The target was the acetyl-CoA carboxylase biotin carboxyl carrier protein subunit from Bacteroidota, possibly a single domain of it.

Target sequence: MDQLIKAMGYADKKIQAFKELKAPMPGLILEIQVSEGQDIEEGDTLLILEAMKMENVIKAPGSGKVKRILLEKGAKVDKNEVIIEMA

Starting nanobody binder, numbered sequentially along the chain: DVQLVESGGGLVQAGGSLRVSCAASGRTSDIKLTGWFRQAPGKEREFVAAITSDGLIEYYADSVKGRFTISRDSAKNTVYLQMNSLKPEDTAVYYCAAIVEPIPDNLNEPEEYNYWGQGTQVTVSS

Predicted complex (target, then binder):
């Protein structure tokens, strides 16, 4: 059982909490799909950016509760700019 | 070497749905991004959608946004393209492609992809 759990340790990389969602590239925020106070899980869609002439759907890398949303639809972002803070 | 095999193509009526699959084999741990392109007769191969190997970023061409969803199953080394609300204009051969180098800014260009499948035909009838 311990070796099975250790083999599943690669899956355990997904349990990391995150404190901030930062923009992965420069772009324009088209949509924010979460609200302050909302509980989210890994893989939930957080926002949609327009960058590189295409839509970029940004997913949650882990679970948590949204504390603040620092930017809104229509905002331009730079790479690594914080968009969402987690509680 | 990475090998990509598409499956799931077929004939579907307009407004219908179809899911195509891209199974990867070989040195699949090298893959950074997997994408879908399509080519209609007499047209250039055009970008459709892509997903990073960690699944955290999905990319969509404007022509398919809201209708197509890309996803992956890392346990099966397989990427899926769920195509909903299909139109006759979606008729094409759909190609799976993979990038094994750092993901470029111009990932919508076919030249940036290192490996390609042989394609699966999707035909949307009225």
């Amino acid at each position: 059982m311990d070796q099975l759990i250790k083999a599943m340790g690669y899956a355990d990389k997904k349990i990391q909490a995150f404190k901030e969602l930062k923009a992965p590239m420069p772009g324009l925020i088209l949509e924010i799909q979460v609200s302050e106070g909302q509980d989210i899980e890994e893989g939930d869609t957080l926002l949609i950016l327009e960058a590189m002439k295409m839509e970029n759907v940004i997913k949650a890398p882990g679970s948590g509760k949204v504390k603040r949303i620092l930017l809104e639809k229509g905002a331009k972002v730079d790479k690594n700019e914080v968009i969402i803070e987690m509680a | 070497d990475v090998q990509l095999v598409e499956s799931g193509g077929g004939l579907v009526q307009a407004g219908g749905s179809l899911r195509v699959s891209c199974a990867a084999s070989g040195r699949t741990s090298d893959i950074k991004l997997t994408g879908w392109f399509r080519q209609a007769p007499g047209k250039e191969r055009e970008f459709v959608a892509a997903i990073t190997s960690d699944g955290l970023i999905e990319y969509y061409a404007d022509s398919v946004k809201g209708r197509f969803t890309i996803s992956r199953d890392s346990a099966k080394n397989t990427v899926y393209l769920q195509m909903n609300s299909l139109k006759p204009e979606d008729t094409a051969v759909y190609y799976c492609a993979a990038i094994v180098e750092p993901i470029p800014d111009n990932l919508n260009e076919p030249e940036e992809y290192n490996y390609w499948g042989q394609g699966t035909q999707v035909t949307v009838s009225s």

All structures and binding effects described here were computed, and none was measured in an experiment.

## Candidate 1: N106Y

When the binder was changed by N106Y, it was predicted to bind the target far less strongly. The CDR3 asparagine had made no steady target contact, and with tyrosine the binder could not be placed reliably. The starting loop may have accommodated the ring poorly, but the contacts gave no explanation.

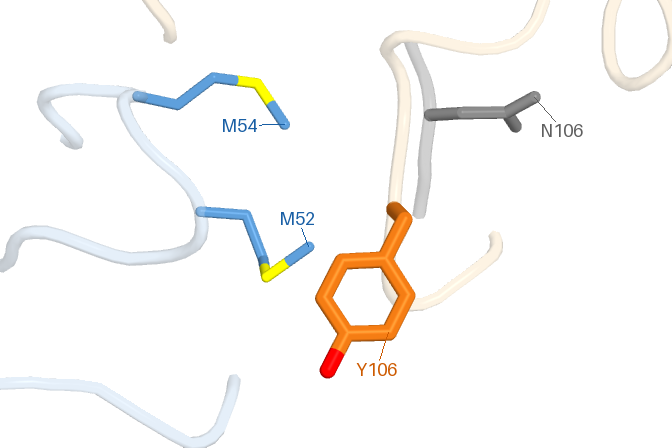
Binder change N106Y near target M52 and M54, with the old side chain in gray, the new one in orange and target residues in blue. Throughout, dashed lines are the polar contacts of just the one model drawn; only those that persist from model to model count as bonds in the text.

## Candidate 2: E58V

Following E58V, predicted binding was greatly reduced, and the model settled on no dependable pose. In CDR2, E58 had formed a backbone hydrogen bond with target V57 while its side chain lay against target K59 and made a salt bridge with it. Valine, short and uncharged, could not have supplied that bridge.

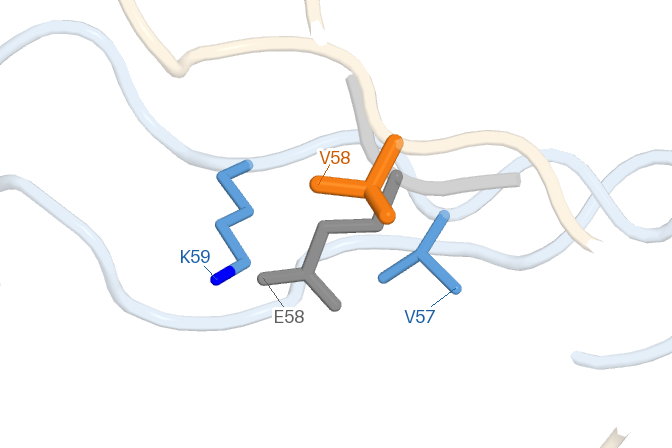
Binder change E58V with target V57 and K59.

## Candidate 3: D105G

D105G, in the binder's CDR3, sharply weakened predicted binding and left the pose uncertain. The aspartate had only grazed target M52, too small a contact to explain the loss. Glycine frees the backbone and may have loosened the loop.

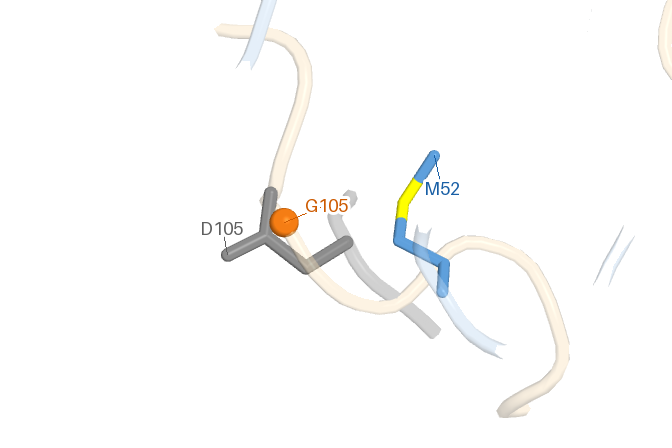
Binder change D105G with target M52.

## Candidate 4: I57L

The I57L mutant showed diminished binding in the model. The CDR2 isoleucine had rested on target P24, and leucine reached both P24 and target I58. The added contact brought no benefit, perhaps because isoleucine's branching close to the backbone better suited an extended chain.

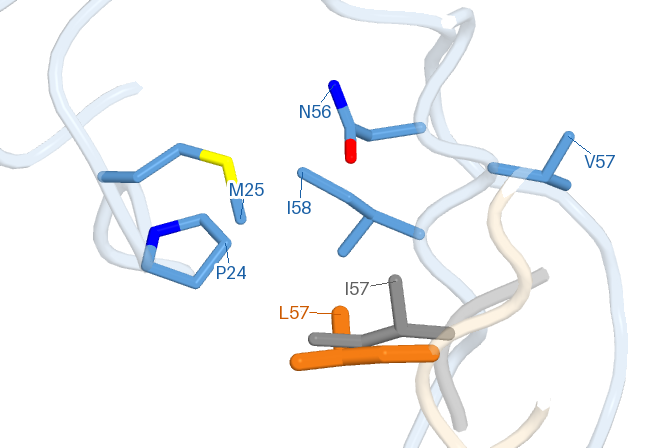
Binder change I57L with target P24, M25 and I58.

## Candidate 5: D105V

With D105V, the binder was expected to hold the target much less strongly. The aspartate's light touch on target M52 gave way to an unresolved pose. Since flexible glycine and branched valine both fared badly, the loop probably depended on something specific to aspartate, such as its charge or hydrogen bonding.

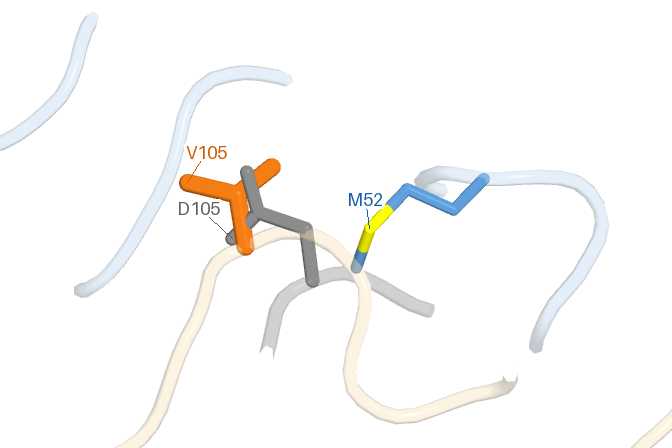
Binder change D105V beside target M52.

## Candidate 6: L56A

After L56A, computed binding fell steeply, and no trustworthy complex emerged. L56 in CDR2 had made a backbone hydrogen bond with target K59 and leaned on target P61. Alanine was probably too small to cover the proline and steady this end of the pairing between the chains.

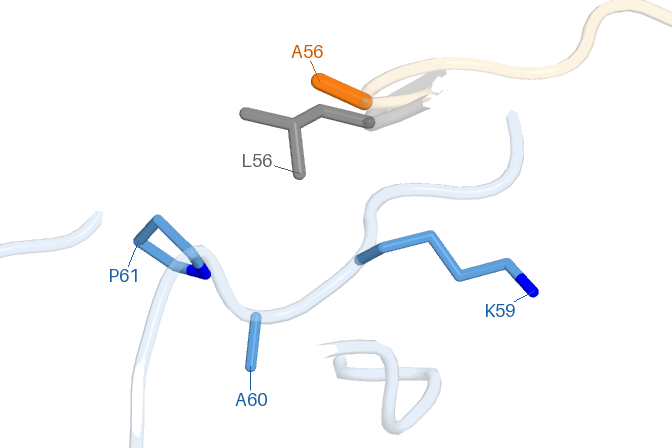
Binder change L56A with target K59, A60 and P61.

## Candidate 7: L56I

L56I in CDR2 weakened predicted binding. Like leucine, isoleucine made the backbone bond to target K59 and touched target P61, so the contacts did not account for the difference. Side-chain shape apparently mattered as well as size.

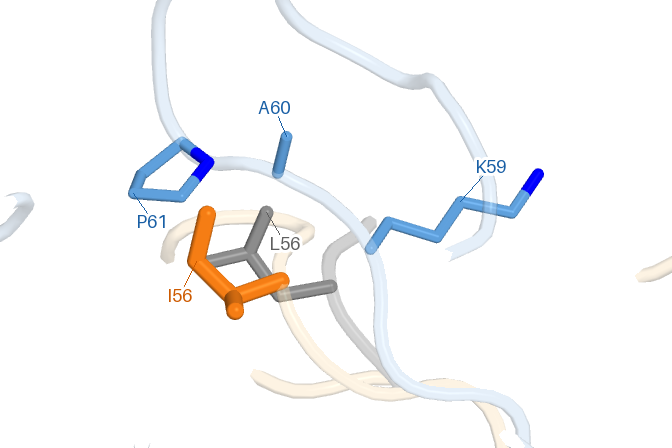
Binder change L56I beside target K59, A60 and P61.

## Candidate 8: L107P

The L107P mutant had enhanced predicted binding and became the incumbent. Proline sat against target M54, as the CDR3 leucine had, and binder L56 gained a contact with target K59. Proline restricts the backbone, so it may have held the loop in a shape suited to this surface.

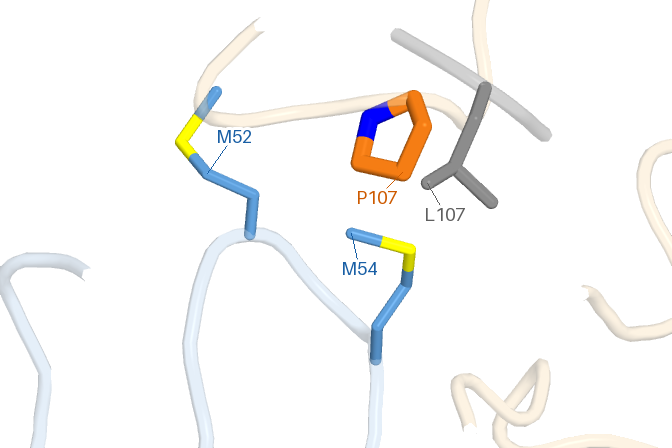
Binder change L107P with target M52 and M54.

## Candidate 9: P107F

When the incumbent was changed by P107F, it bound less strongly in the model. Phenylalanine kept proline's contact with target M54 and added target M52. Proline had now outperformed two larger hydrophobic residues, suggesting that loop shape counted for more here than surface covered.

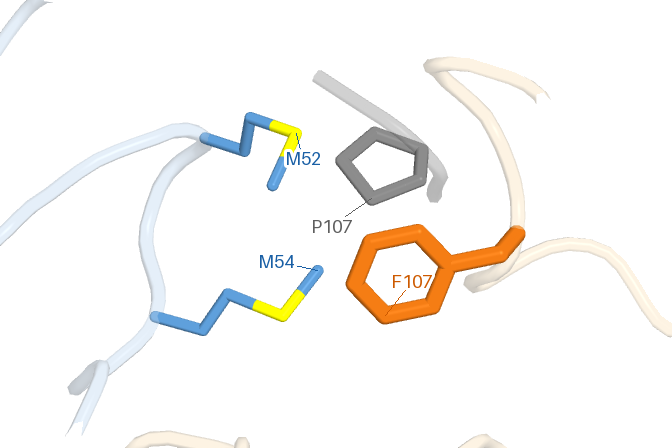
Binder change P107F with target M52 and M54.

## Candidate 10: E58I

Following E58I, modelled binding was reduced. Isoleucine kept the backbone bond to target V57 but lost both the packing and the salt bridge with target K59. A new contact between binder D105 and target M25 did not compensate. Together with the valine result, this suggested that the position needed glutamate's reach and charge.

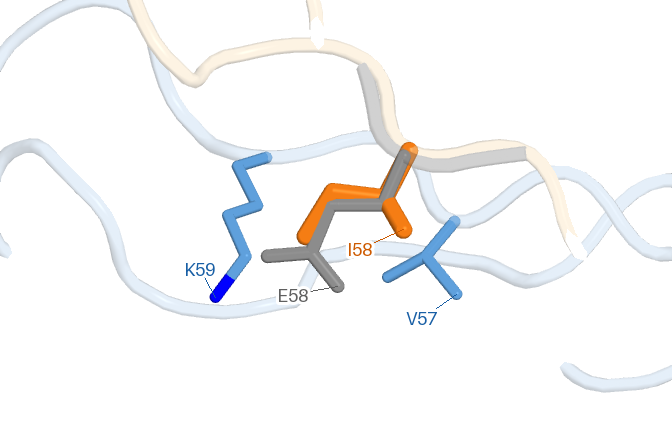
Binder change E58I beside target V57 and K59.

## Candidate 11: N106E

N106E in CDR3 left predicted binding about as it was, and the incumbent stayed. In this background N106 lay against target M52, while glutamate reached target M54 as well. A charged side chain probably had little to gain from these nonpolar neighbours.

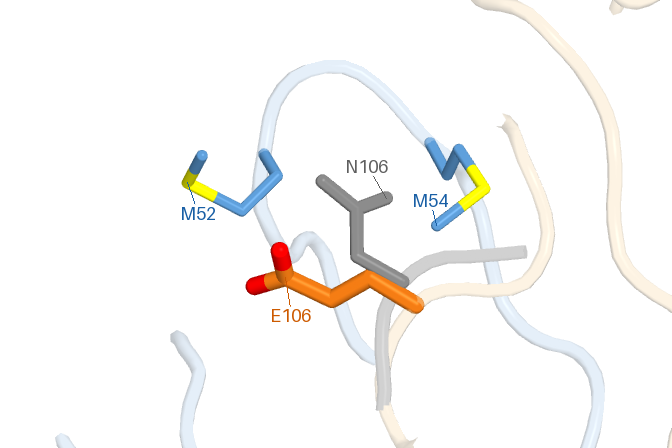
Binder change N106E with target M52 and M54.

## Candidate 12: I57Y

The I57Y mutant had greatly diminished binding in the model. The incumbent's isoleucine touched target P24, M25 and I58, whereas tyrosine missed M25. Binder L56 also lost its packing against target K59, although binder K65 regained a salt bridge with target E55 seen in the starting design. Like leucine, the ring seemed to fit this hydrophobic patch less well than isoleucine.

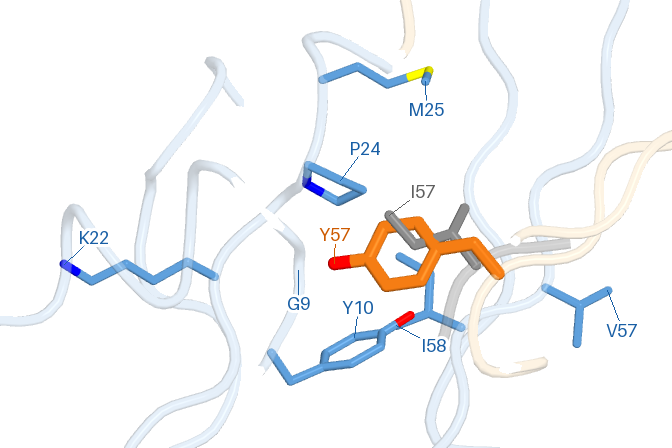
Binder change I57Y with target P24, M25 and I58.

## Candidate 13: L56D

With L56D, the binder was predicted to bind less strongly. Aspartate preserved the backbone bond to target K59 and the contact with target P61, but lost leucine's packing against K59 and formed no salt bridge in exchange. Leucine's nonpolar shape appeared to suit this spot better than a nearby opposite charge could.

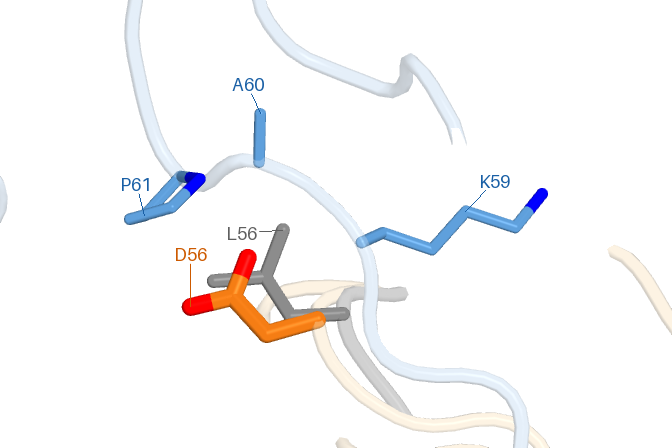
Binder change L56D with target K59, A60 and P61.

## Candidate 14: N106Y

Following N106Y, predicted binding was greatly enhanced, and this candidate became the incumbent. Asparagine had touched only target M52. Tyrosine nestled among target M25, A51, M52 and M54 and hydrogen-bonded to the backbone of target P26. Flexible, polarizable methionines generally pack well around aromatic rings. Binder D62 gained a backbone bond with target K53 and binder D105 settled against target M25 and P26, while binder P107 left target M54.

The same change had fared very poorly in candidate 1, whose sequence differed only in having leucine at 107. The proline therefore seemed to be what allowed the ring to use this site, perhaps by shaping the loop.

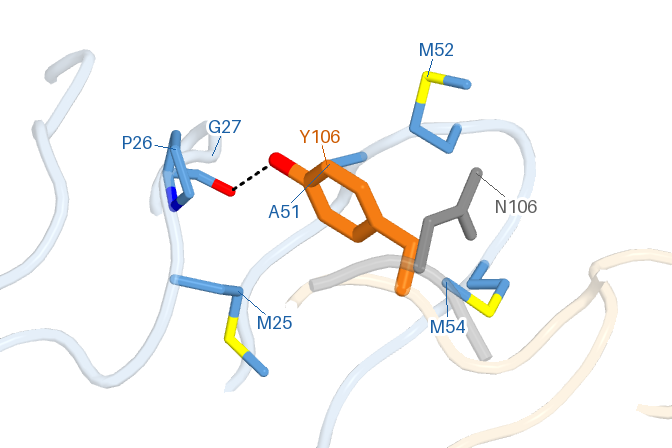
Binder change N106Y with target M25, P26, A51, M52 and M54.

## Candidate 15: S53A

S53A in the binder's CDR2 left computed binding roughly unaltered and was not carried forward. Neither serine nor alanine made a steady target contact, and the hydroxyl appeared dispensable.

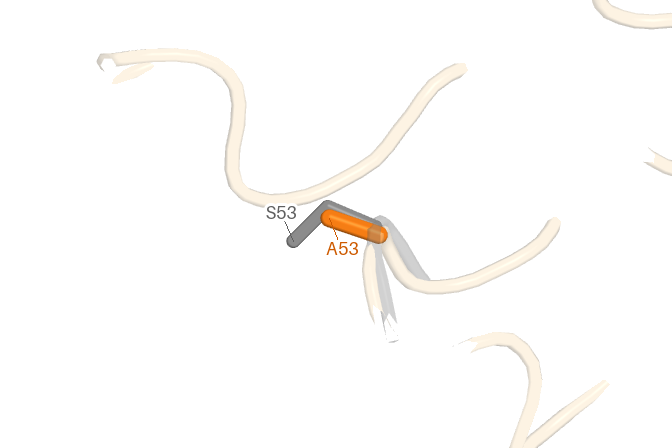
Binder change S53A, with no target residue close enough to be drawn.

## Candidate 16: E101G

The E101G mutant showed diminished predicted binding. Neither residue at this CDR3 position steadily touched the target, yet binder Y106 lost its contact with target M25 and its bond to the target P26 backbone, while binder P107 returned to target M54. Glycine may have relaxed the loop and unseated the tyrosine from a distance.

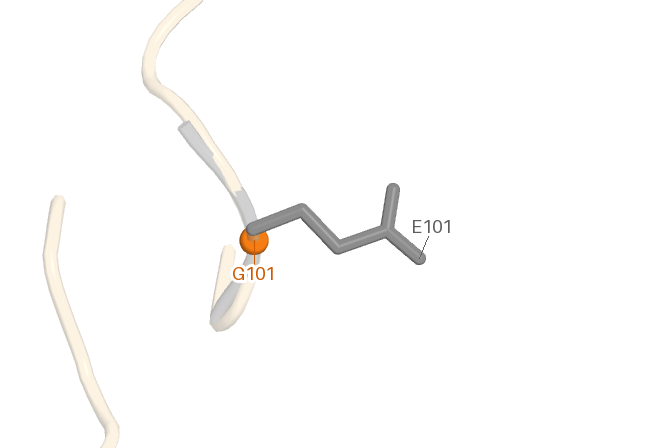
Binder change E101G, with no target residue near enough to show.

## Candidate 17: E112L

When changed by E112L, the binder was expected to bind more strongly, and it became the incumbent. Neither glutamate nor leucine made a steady target contact from this part of CDR3, so the contacts left the gain unexplained. An indirect effect through loop packing or charge was possible.

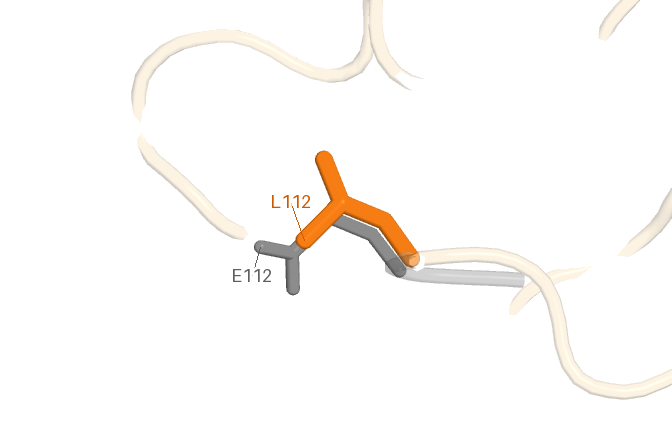
Binder change E112L, with no target residue within drawing range.

## Candidate 18: Y106A

After Y106A, predicted binding dropped sharply. Alanine touched only target M52, giving up tyrosine's contacts with target M25, A51 and M54 and its bond to target P26. Binder I57 also lost target M25, and binder D62 lost its packing and backbone bond with target K53. Binder Y59 and P107 picked up contacts with target M54 but did not compensate. The ring seemed to have anchored its surroundings too.

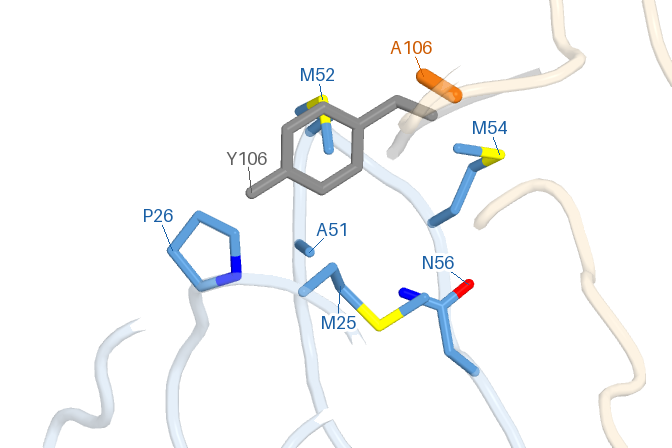
Binder change Y106A with target M25, P26, A51, M52 and M54.

## Candidate 19: Y106F

Y106F in CDR3 left modelled binding about the same, and the incumbent kept its tyrosine. Phenylalanine retained the contacts with target M25, A51, M52 and M54 and rested on target P26 instead of hydrogen-bonding to it. The ring, more than the hydroxyl, appeared to carry the benefit.

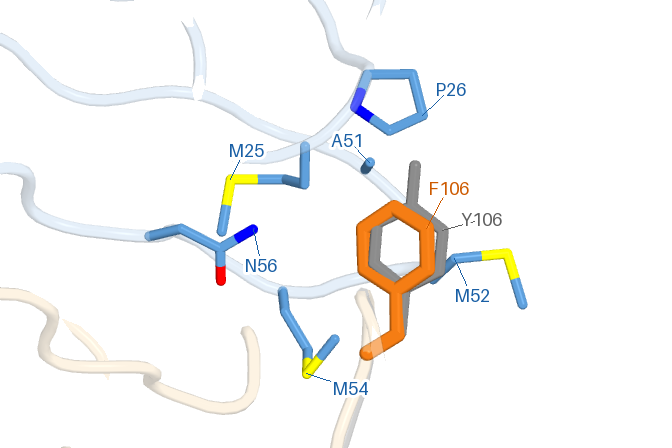
Binder change Y106F among target M25, P26, A51, M52 and M54.

## What the predictions favored

The best design was candidate 17, carrying L107P, N106Y and E112L. It was predicted to bind far more strongly than the starting design, with a confidently modelled interface.

Final sequence: DVQLVESGGGLVQAGGSLRVSCAASGRTSDIKLTGWFRQAPGKEREFVAAITSDGLIEYYADSVKGRFTISRDSAKNTVYLQMNSLKPEDTAVYYCAAIVEPIPDYPNEPELYNYWGQGTQVTVSS

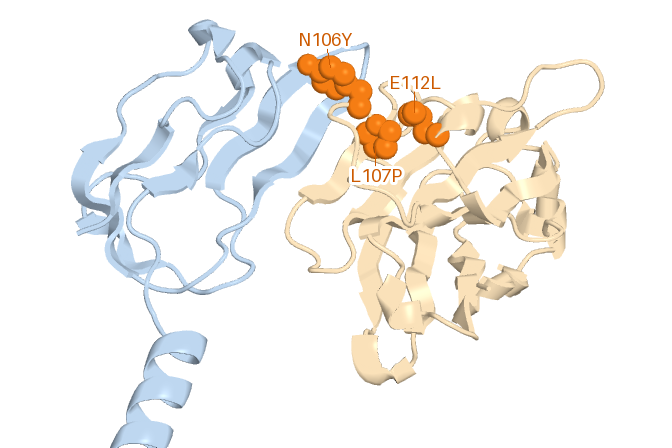
The whole final complex, with the target in pale blue, the binder in pale orange and side chains that differ from the start as orange spheres.

The predictions favored a binder that paired along the target's strand, with backbone bonds from binder L56, E58, Y60 and D62 to target K59, V57, E55 and K53, respectively. The preferred side chains there were leucine at binder 56 over target P61, isoleucine at 57 against target P24, M25 and I58, and glutamate at 58 opposite target K59. Binder K65 paired with target E55, and binder F47 and N108 touched target M54, though these positions were never varied.

The target's methionine-rich patch favored an aromatic ring at binder 106, either tyrosine or phenylalanine, with proline beside it at 107. Aspartate was preferred at binder 105, where it finally lay against target M25 and P26 and formed a salt bridge with target K79. Away from the interface, leucine was favored over glutamate at binder 112.

The changes to avoid, by these predictions, were substitutions at binder 56 to 58, even close isomers, glycine at 101 or 105, valine at 105, alanine at 106, and large hydrophobic residues in place of P107. Additional contacts alone did not reliably improve predicted binding, and the ring at 106 helped only once the neighbouring proline was in place.